The target is the NAD-dependent formate dehydrogenase gamma subunit from Actinomycetota.

Target sequence: MARAGRQQTEELTPRSARAEITREIAGRHAGERGPLLPILHAVQREHGYVADEDVAEVADVLNLSVAEVHGTVSFYHDFRRTPAPEHTVEVCRAEACQAVGAAELYAAAQDRFAGRHDVEVREIFCFGNCALGPSASVDGRLRGRVTAEDLAAAERGWTP

Starting minibinder sequence: SVDTTLRTITRLIELANKNGDKDLLYAAHELIMSLGRIEPYMSDRNKRRLKELKSIYEEAYRRIYQ

Computed backbone of the complex, before any changes:
Amino acid sequence: MARAGRQQTEELTPRSARAEITREIAGRHAGERGPLLPILHAVQREHGYVADEDVAEVADVLNLSVAEVHGTVSFYHDFRRTPAPEHTVEVCRAEACQAVGAAELYAAAQDRFAGRHDVEVREIFCFGNCALGPSASVDGRLRGRVTAEDLAAAERGWTP
Amino acid sequence: SVDTTLRTITRLIELANKNGDKDLLYAAHELIMSLGRIEPYMSDRNKRRLKELKSIYEEAYRRIYQ
Repeated sequence: MARAGRQQTEELTPRSARAEITREIAGRHAGERGPLLPILHAVQREHGYVADEDVAEVADVLNLSVAEVHGTVSFYHDFRRTPAPEHTVEVCRAEACQAVGAAELYAAAQDRFAGRHDVEVREIFCFGNCALGPSASVDGRLRGRVTAEDLAAAERGWTP
Repeated sequence: SVDTTLRTITRLIELANKNGDKDLLYAAHELIMSLGRIEPYMSDRNKRRLKELKSIYEEAYRRIYQ
């Protein structure tokens, strides 16, 4: 009775190597208070992003709906659903940077890199230390007083 | 109210940062998610406040959890 049920379950639902790792991570935290976010961060640290497969495995281990786990992953900006692209442009959208033209710079970045699959344009929020705003980062290098021309210059440096 | 909840989230994150308190940070997360469920019905100003608080929360999370 119990032996047959266990064997059927395992045979009907084989897991990938990725899924096994994700389940191990989830299991390490499952008994903790509020385990979902620590698990999702650990999954992303391990795999570089949180795939649909990971969402399903985490939901199963924690006995949560897929919708709840997916909602959490989609809600926070820190989580990626696909691998990071080759280049990342982040523009500060904090209130202090808005006062010095961050909205215009963000729109210019989105327009310049529209349709580029190898470039991601994201928001970043500073703690109001934008005295040299608008602030932006290109591939992790943060700069002040960034202009649309600076973005063009950075792009020229990416390709031969 | 949305305004009261936003102010509560702010206070919880501040205290969590001050004390390295994971329980307060988890409480902030719960309130953020509750507002997220009604975000389409919020004013544009309150939507921006929520976006900023989500980023502030994520920064605090990274600091406290390393």

All structures and binding changes described here are computed predictions, not measurements.

Round 1. Following Tyr26→Ser/Tyr61→Met, how does the binder compare with the starting design, our first reference?

Result: It is predicted to bind worse, so the reference stays. Tyr26 rests against the target's Gly34, which the short serine hardly reaches. Met61 keeps the tyrosine's contacts with target Leu37 and His41. Losing either aromatic ring could be responsible.

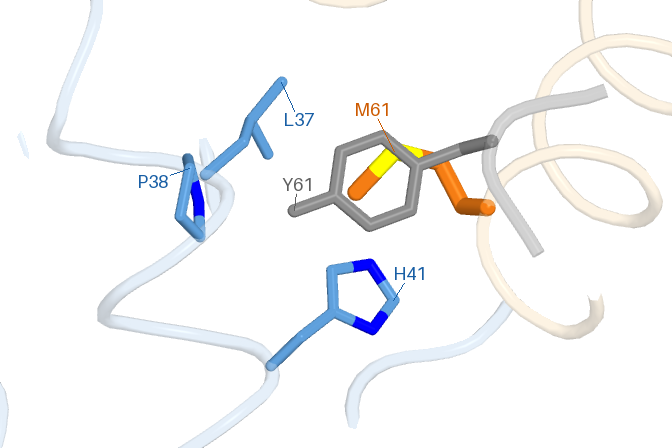
Tyr61→Met, with the old side chain gray, the new one orange, and target Leu37, Pro38 and His41 blue. The close-ups each come from a single predicted structure, whose polar contacts are dashed; some don't hold up in repeat predictions, and the text doesn't count them.

Round 2. Is binding preserved, improved, or reduced following Gly36→Lys?

Result: Improved, in the prediction, and this becomes the reference. Gly36, in the binder's second helix, only grazes target Phe75. Lysine lies against both Phe75 and Gly71, suggesting that its hydrocarbon stem fills space glycine leaves empty.

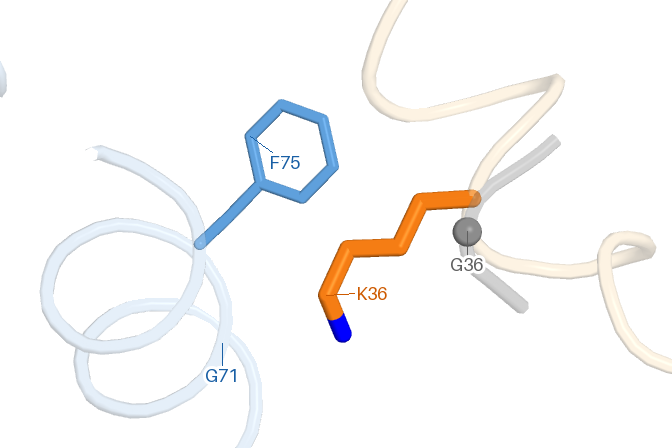
Gly36→Lys beside target Gly71 and Phe75.

Round 3. Is this binder improved by Lys36→Val/Met42→Leu?

Result: It appears so; predicted binding improves, and both mutations carry forward. Valine gives up target Gly71 but keeps Phe75, whose ring may suit a compact nonpolar neighbour. Binder position 42, in a loop, makes no lasting target contact, though it could contribute indirectly.

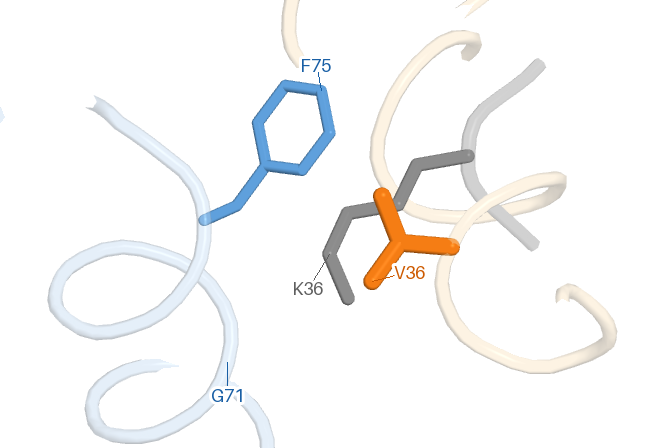
Lys36→Val beside target Gly71 and Phe75.

Round 4. With His29→Val/Lys51→His/Glu59→Val/Tyr65→Asn, does the binder become less sticky toward the target?

Result: Yes, it is predicted to be far less sticky, and no reliable bound arrangement emerges. In the reference, which stays, His29 hydrogen-bonds to target Tyr76, Lys51 forms a salt bridge with target Glu123, and Glu59 and Tyr65 touch target Phe127 and Pro38, respectively. Disturbing all these together may remove too much support.

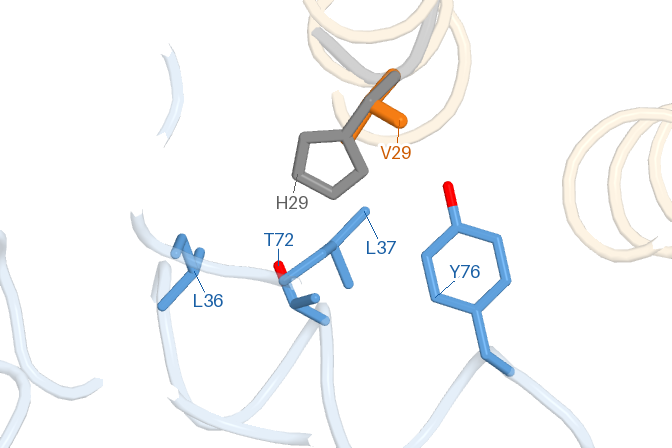
His29→Val laid onto the reference pose, near target Leu37, Thr72 and Tyr76.

Round 5. Does the Asp23→Ile/Leu50→Met/Lys54→Leu/Glu58→Leu variant bind more tightly or more loosely than the reference?

Result: Far more loosely, as modelled, and it is dropped. The binder loses Asp23's salt bridge to target Arg33, plus hydrogen bonds from Lys54 and Glu58 to the target backbone at Phe75, His77 and Asp78. Met50 still touches target Phe75 and both leucines reach target Leu37, but nonpolar packing apparently cannot compensate.

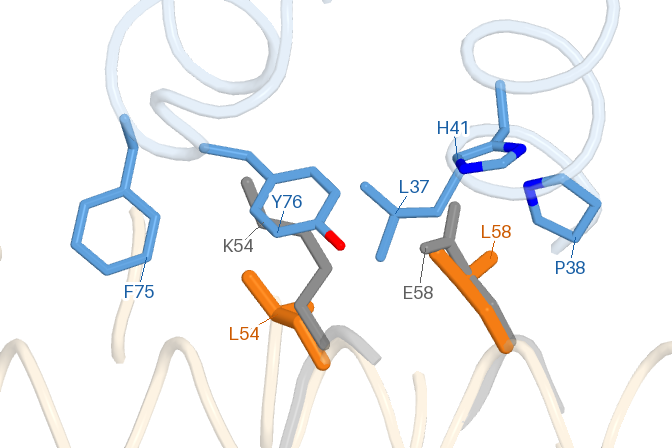
Lys54→Leu/Glu58→Leu near target Leu37, Phe75 and Tyr76, with the old binder laid onto the new pose.

Round 6. Following His29→Ile/Leu50→Phe/Glu58→Leu/Tyr65→Leu, how does the binder compare with the reference?

Result: It is predicted to bind far worse, cannot be placed with confidence, and is discarded. Ile29 and Leu58 lack the groups that hydrogen-bond to target Tyr76, His77 and Asp78, a plausible cause. The other mutations alter side chains that meet target Phe75 and Pro38.

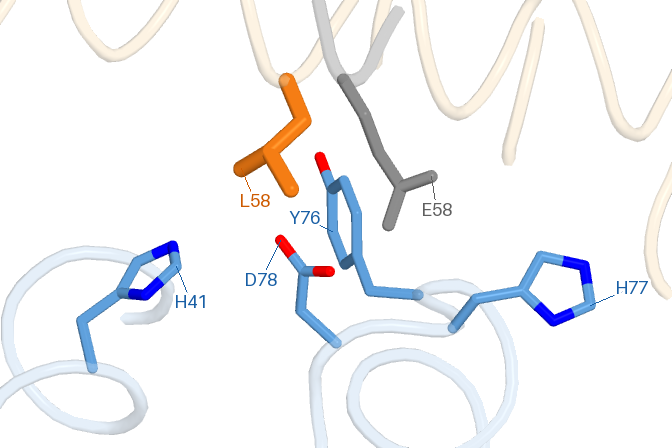
Glu58→Leu with target His41, Tyr76, His77 and Asp78.

Round 7. Is binding preserved, improved, or reduced following Asp3→Glu/Ile32→Leu/Tyr57→Phe/Glu58→Ser?

Result: Roughly preserved, by prediction, so the reference stands. Ser58 gives up glutamate's packing and backbone bonds, but hydrogen-bonds to target Asp78 and removes a negative charge beside it; these effects may cancel. Leu32 adds contact with target Tyr76, Phe57 keeps its predecessor's partners, and binder position 3 has no steady contact.

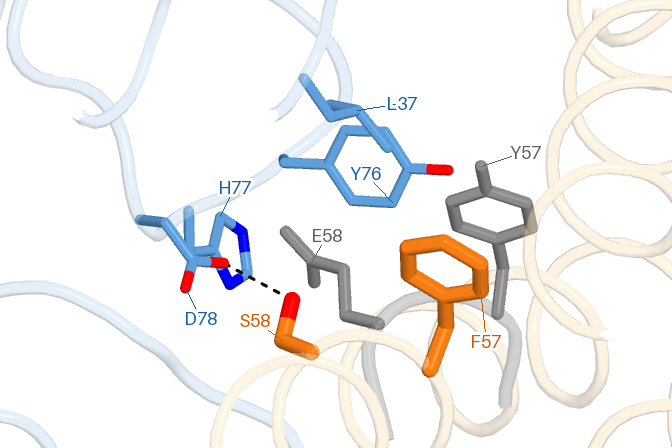
Tyr57→Phe/Glu58→Ser with target Leu37, Tyr76 and Asp78.

Round 8. Is this binder improved by Arg11→Ile/Ile32→Met/Tyr57→Leu/Glu58→Phe?

Result: It appears so; computed binding improves, and all four mutations enter the reference. Phe58, in the third helix, nestles among target His41, Tyr76, Asp78 and Phe79. An uncharged ring plausibly suits this aromatic patch while avoiding repulsion from Asp78. Met32 keeps target Phe75, Leu57 keeps target Tyr76 but loses Leu37, and Ile11 makes no stable contact. No mutation can be credited alone.

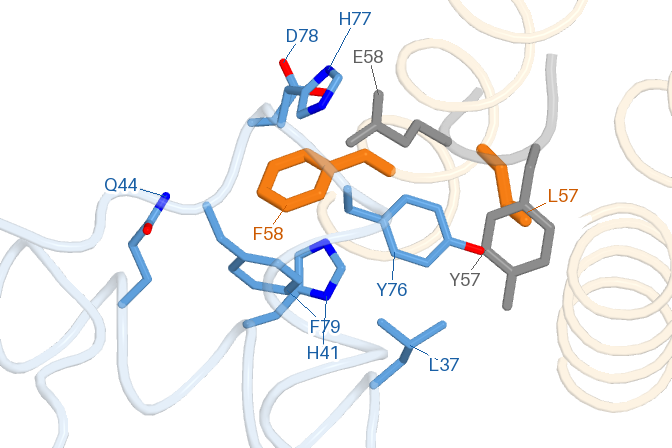
Tyr57→Leu/Glu58→Phe with target Leu37, His41, Tyr76, Asp78 and Phe79.

Round 9. With Met33→Leu, does the binder become less sticky toward the target?

Result: No, it is expected to be about equally sticky, and Met33 stays. Both side chains lean on target Phe75, which seems to accept either nonpolar shape.

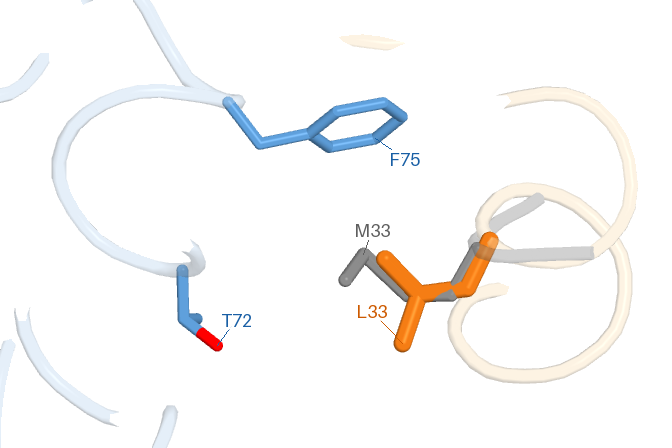
Met33→Leu beside target Thr72 and Phe75.

Round 10. Does the Ser55→Asn/Arg62→Ile variant bind more tightly or more loosely than the reference?

Result: Much more loosely, in the prediction, so it is set aside. Ser55 hydrogen-bonds to target Asp78, whereas asparagine bonds to the backbone of target Phe125. Ile62 gains contact with target His41 as binder Tyr61 loses it. The original contacts may fit better, though the exchanges do not clearly explain so large a drop.

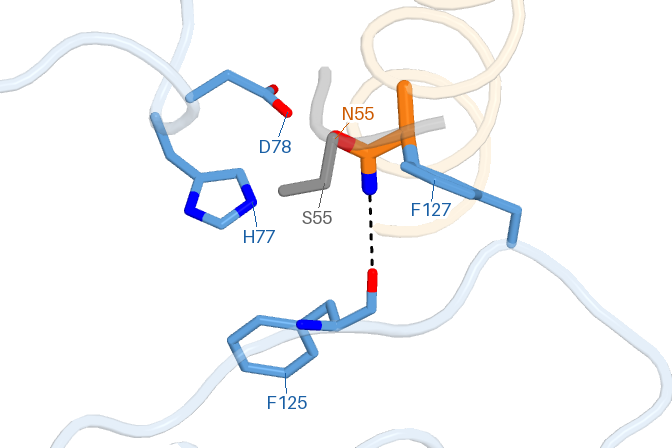
Ser55→Asn near target Asp78 and Phe125.

Round 11. Following Lys54→Gln/Phe58→Gln, how does the binder compare with the reference?

Result: Its modelled binding is far worse, and neither mutation is kept. Gln54 trades a hydrogen bond to the target's Phe75 backbone for bonds to His77. Gln58 bonds to target His41 but misses Phe79, and binder Ser55 lets go of target Asp78. The new hydrogen bonds seem a poor substitute for aromatic packing.

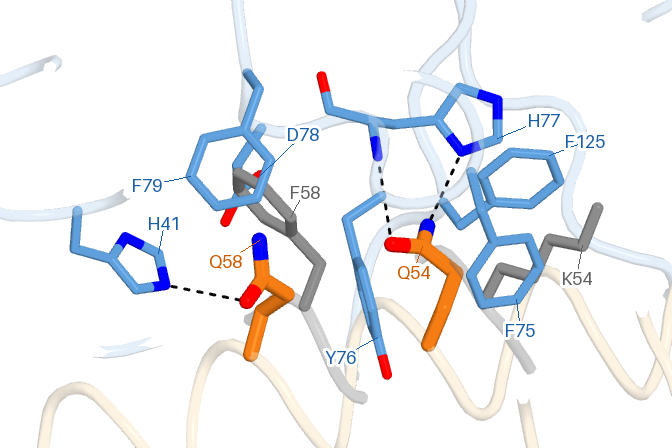
Lys54→Gln/Phe58→Gln with target His41, Phe75, His77 and Phe79.

Round 12. Is binding preserved, improved, or reduced following Ile56→Leu?

Result: Essentially preserved, as computed, and Ile56 remains. Both isomers touch target Phe127, so the exact branching appears to matter little.

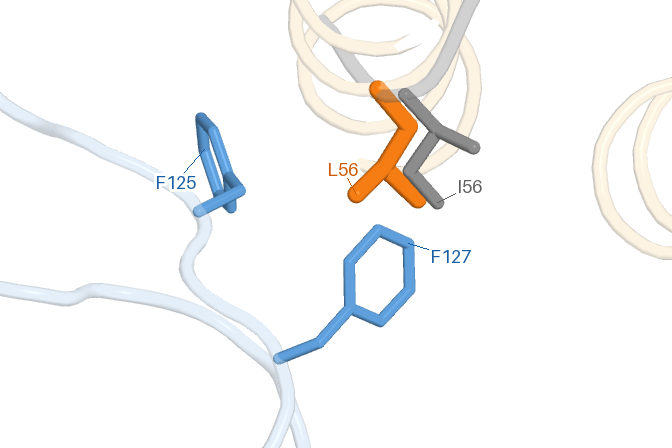
Ile56→Leu beside target Phe125 and Phe127.

Round 13. Is this binder improved by Val36→Phe/Glu52→Val/Ser55→Asn/Leu57→Ile?

Result: It appears not; predicted binding worsens, and the reference holds. Phe36 and Val52 retain target Phe75 and Phe125, respectively. However, Asn55 lacks serine's bond to target Asp78, and Ile57 only brushes target Tyr76. Binder His29 and Met32 also lose packing, suggesting a looser fit around target Tyr76 and Phe75.

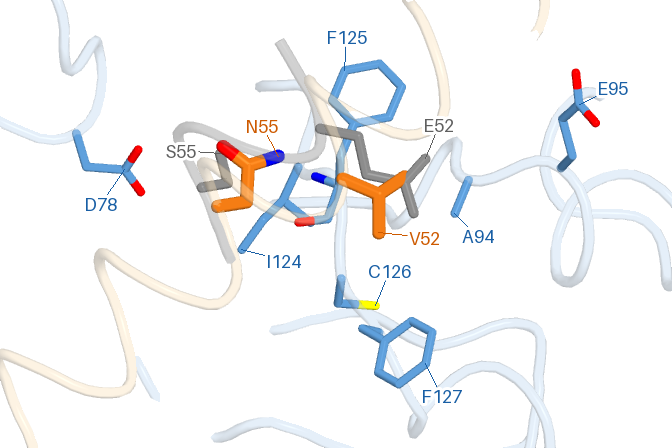
Glu52→Val/Ser55→Asn with target Asp78, Glu95 and Phe125.

Round 14. With Tyr26→Gln/His29→Trp/Met33→Leu/Glu52→Asn, does the binder become less sticky toward the target?

Result: Yes, much less sticky by prediction, and the variant is dropped. Trp29 touches target Tyr76 without histidine's hydrogen bond, while Leu33 and Leu57 lose target Phe75 and Tyr76, respectively. Gln26 gains a backbone bond to target Gly34, and Asn52 keeps target Phe125. Tryptophan's bulk may unsettle the interface, but its effect is not isolated.

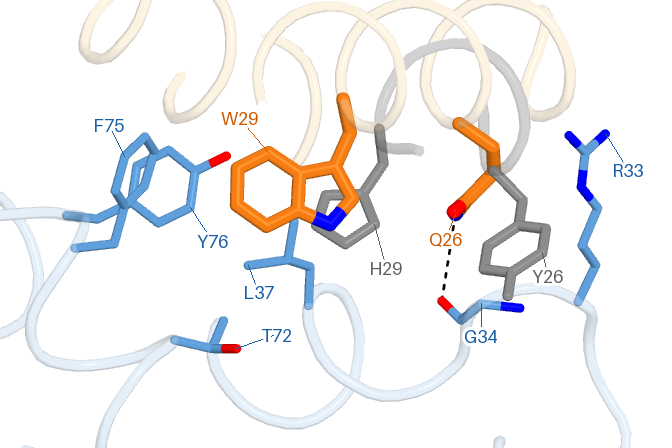
Tyr26→Gln/His29→Trp with target Gly34, Leu37, Phe75 and Tyr76.

Round 15. Does the Ser55→Thr/Phe58→Ile variant bind more tightly or more loosely than the reference?

Result: Far more loosely, as modelled, leaving the reference unchanged. Ile58 scarcely reaches target Tyr76, and Thr55 makes no hydrogen bond to target Asp78. The binder shifts, breaking Lys51's salt bridge and Lys54's backbone bond. Being nonpolar is probably not enough at position 58.

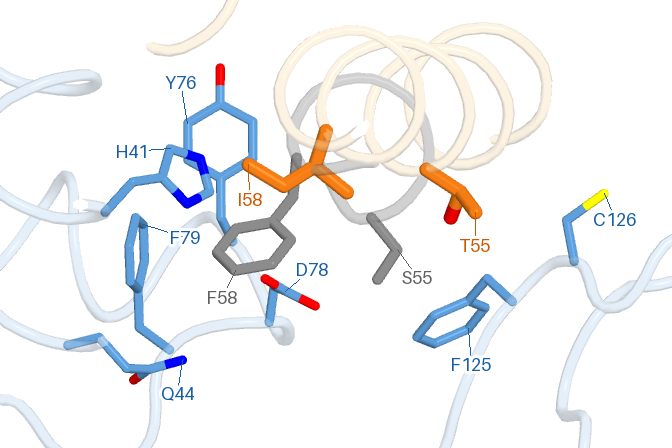
Ser55→Thr/Phe58→Ile with target Tyr76, Asp78, Phe79 and Phe125.

Round 16. Following Glu52→His/Ser55→Arg/Ile56→Val/Phe58→Lys, how does the binder compare with the reference?

Result: It is predicted to bind far worse and is not kept. Without a trustworthy complex, the new contacts are unknown. Long, charged side chains may fit poorly where Ser55 and Phe58 sit, while the other mutations could disturb packing against target Phe125 and Phe127.

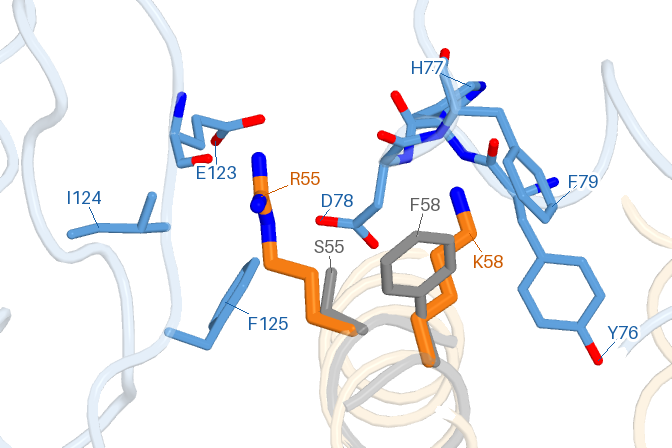
Ser55→Arg/Phe58→Lys laid onto the reference pose, near target Tyr76, Asp78 and Phe125.

The best design comes from round 8 and is predicted to bind far better than the start, with a confidently modelled interface. It carries Arg11→Ile/Ile32→Met/Gly36→Val/Met42→Leu/Tyr57→Leu/Glu58→Phe.

Final sequence: SVDTTLRTITILIELANKNGDKDLLYAAHELMMSLVRIEPYLSDRNKRRLKELKSILFEAYRRIYQ

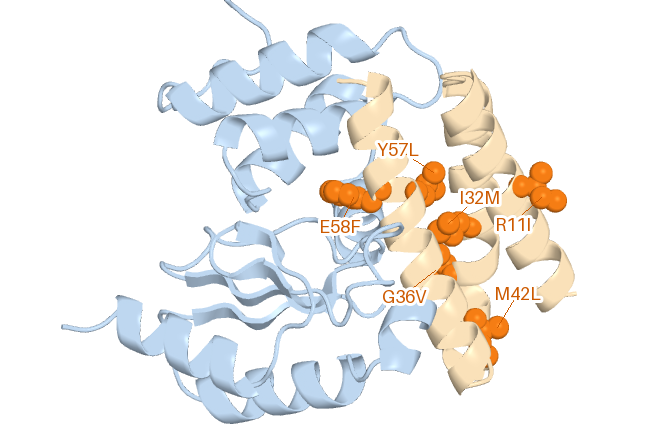
The final complex, with the target pale blue, the binder pale orange, and side chains that differ from the start as orange spheres.

The predictions favor a binder whose second and third helices cover the target's aromatic residues with nonpolar side chains: positions 32, 33 and 36 against Phe75, 57 against Tyr76, and 56 against Phe127. Leucine serves about equally well at 33 and 56. At 58, they favor a phenylalanine reaching target His41, Tyr76 and Phe79, while binder tyrosines 26, 61 and 65 cover the target's stretch from Arg33 to His41.

They also favor keeping particular polar links from binder to target: His29 to Tyr76, Lys54 to the Phe75 backbone, Ser55 to Asp78, Asp23 to Arg33, and Lys51 to Glu123. Avoid replacing His29, enlarging Ser55, or giving up the Phe58 ring. Every variant that does so has weaker predicted binding, although each carries other mutations too.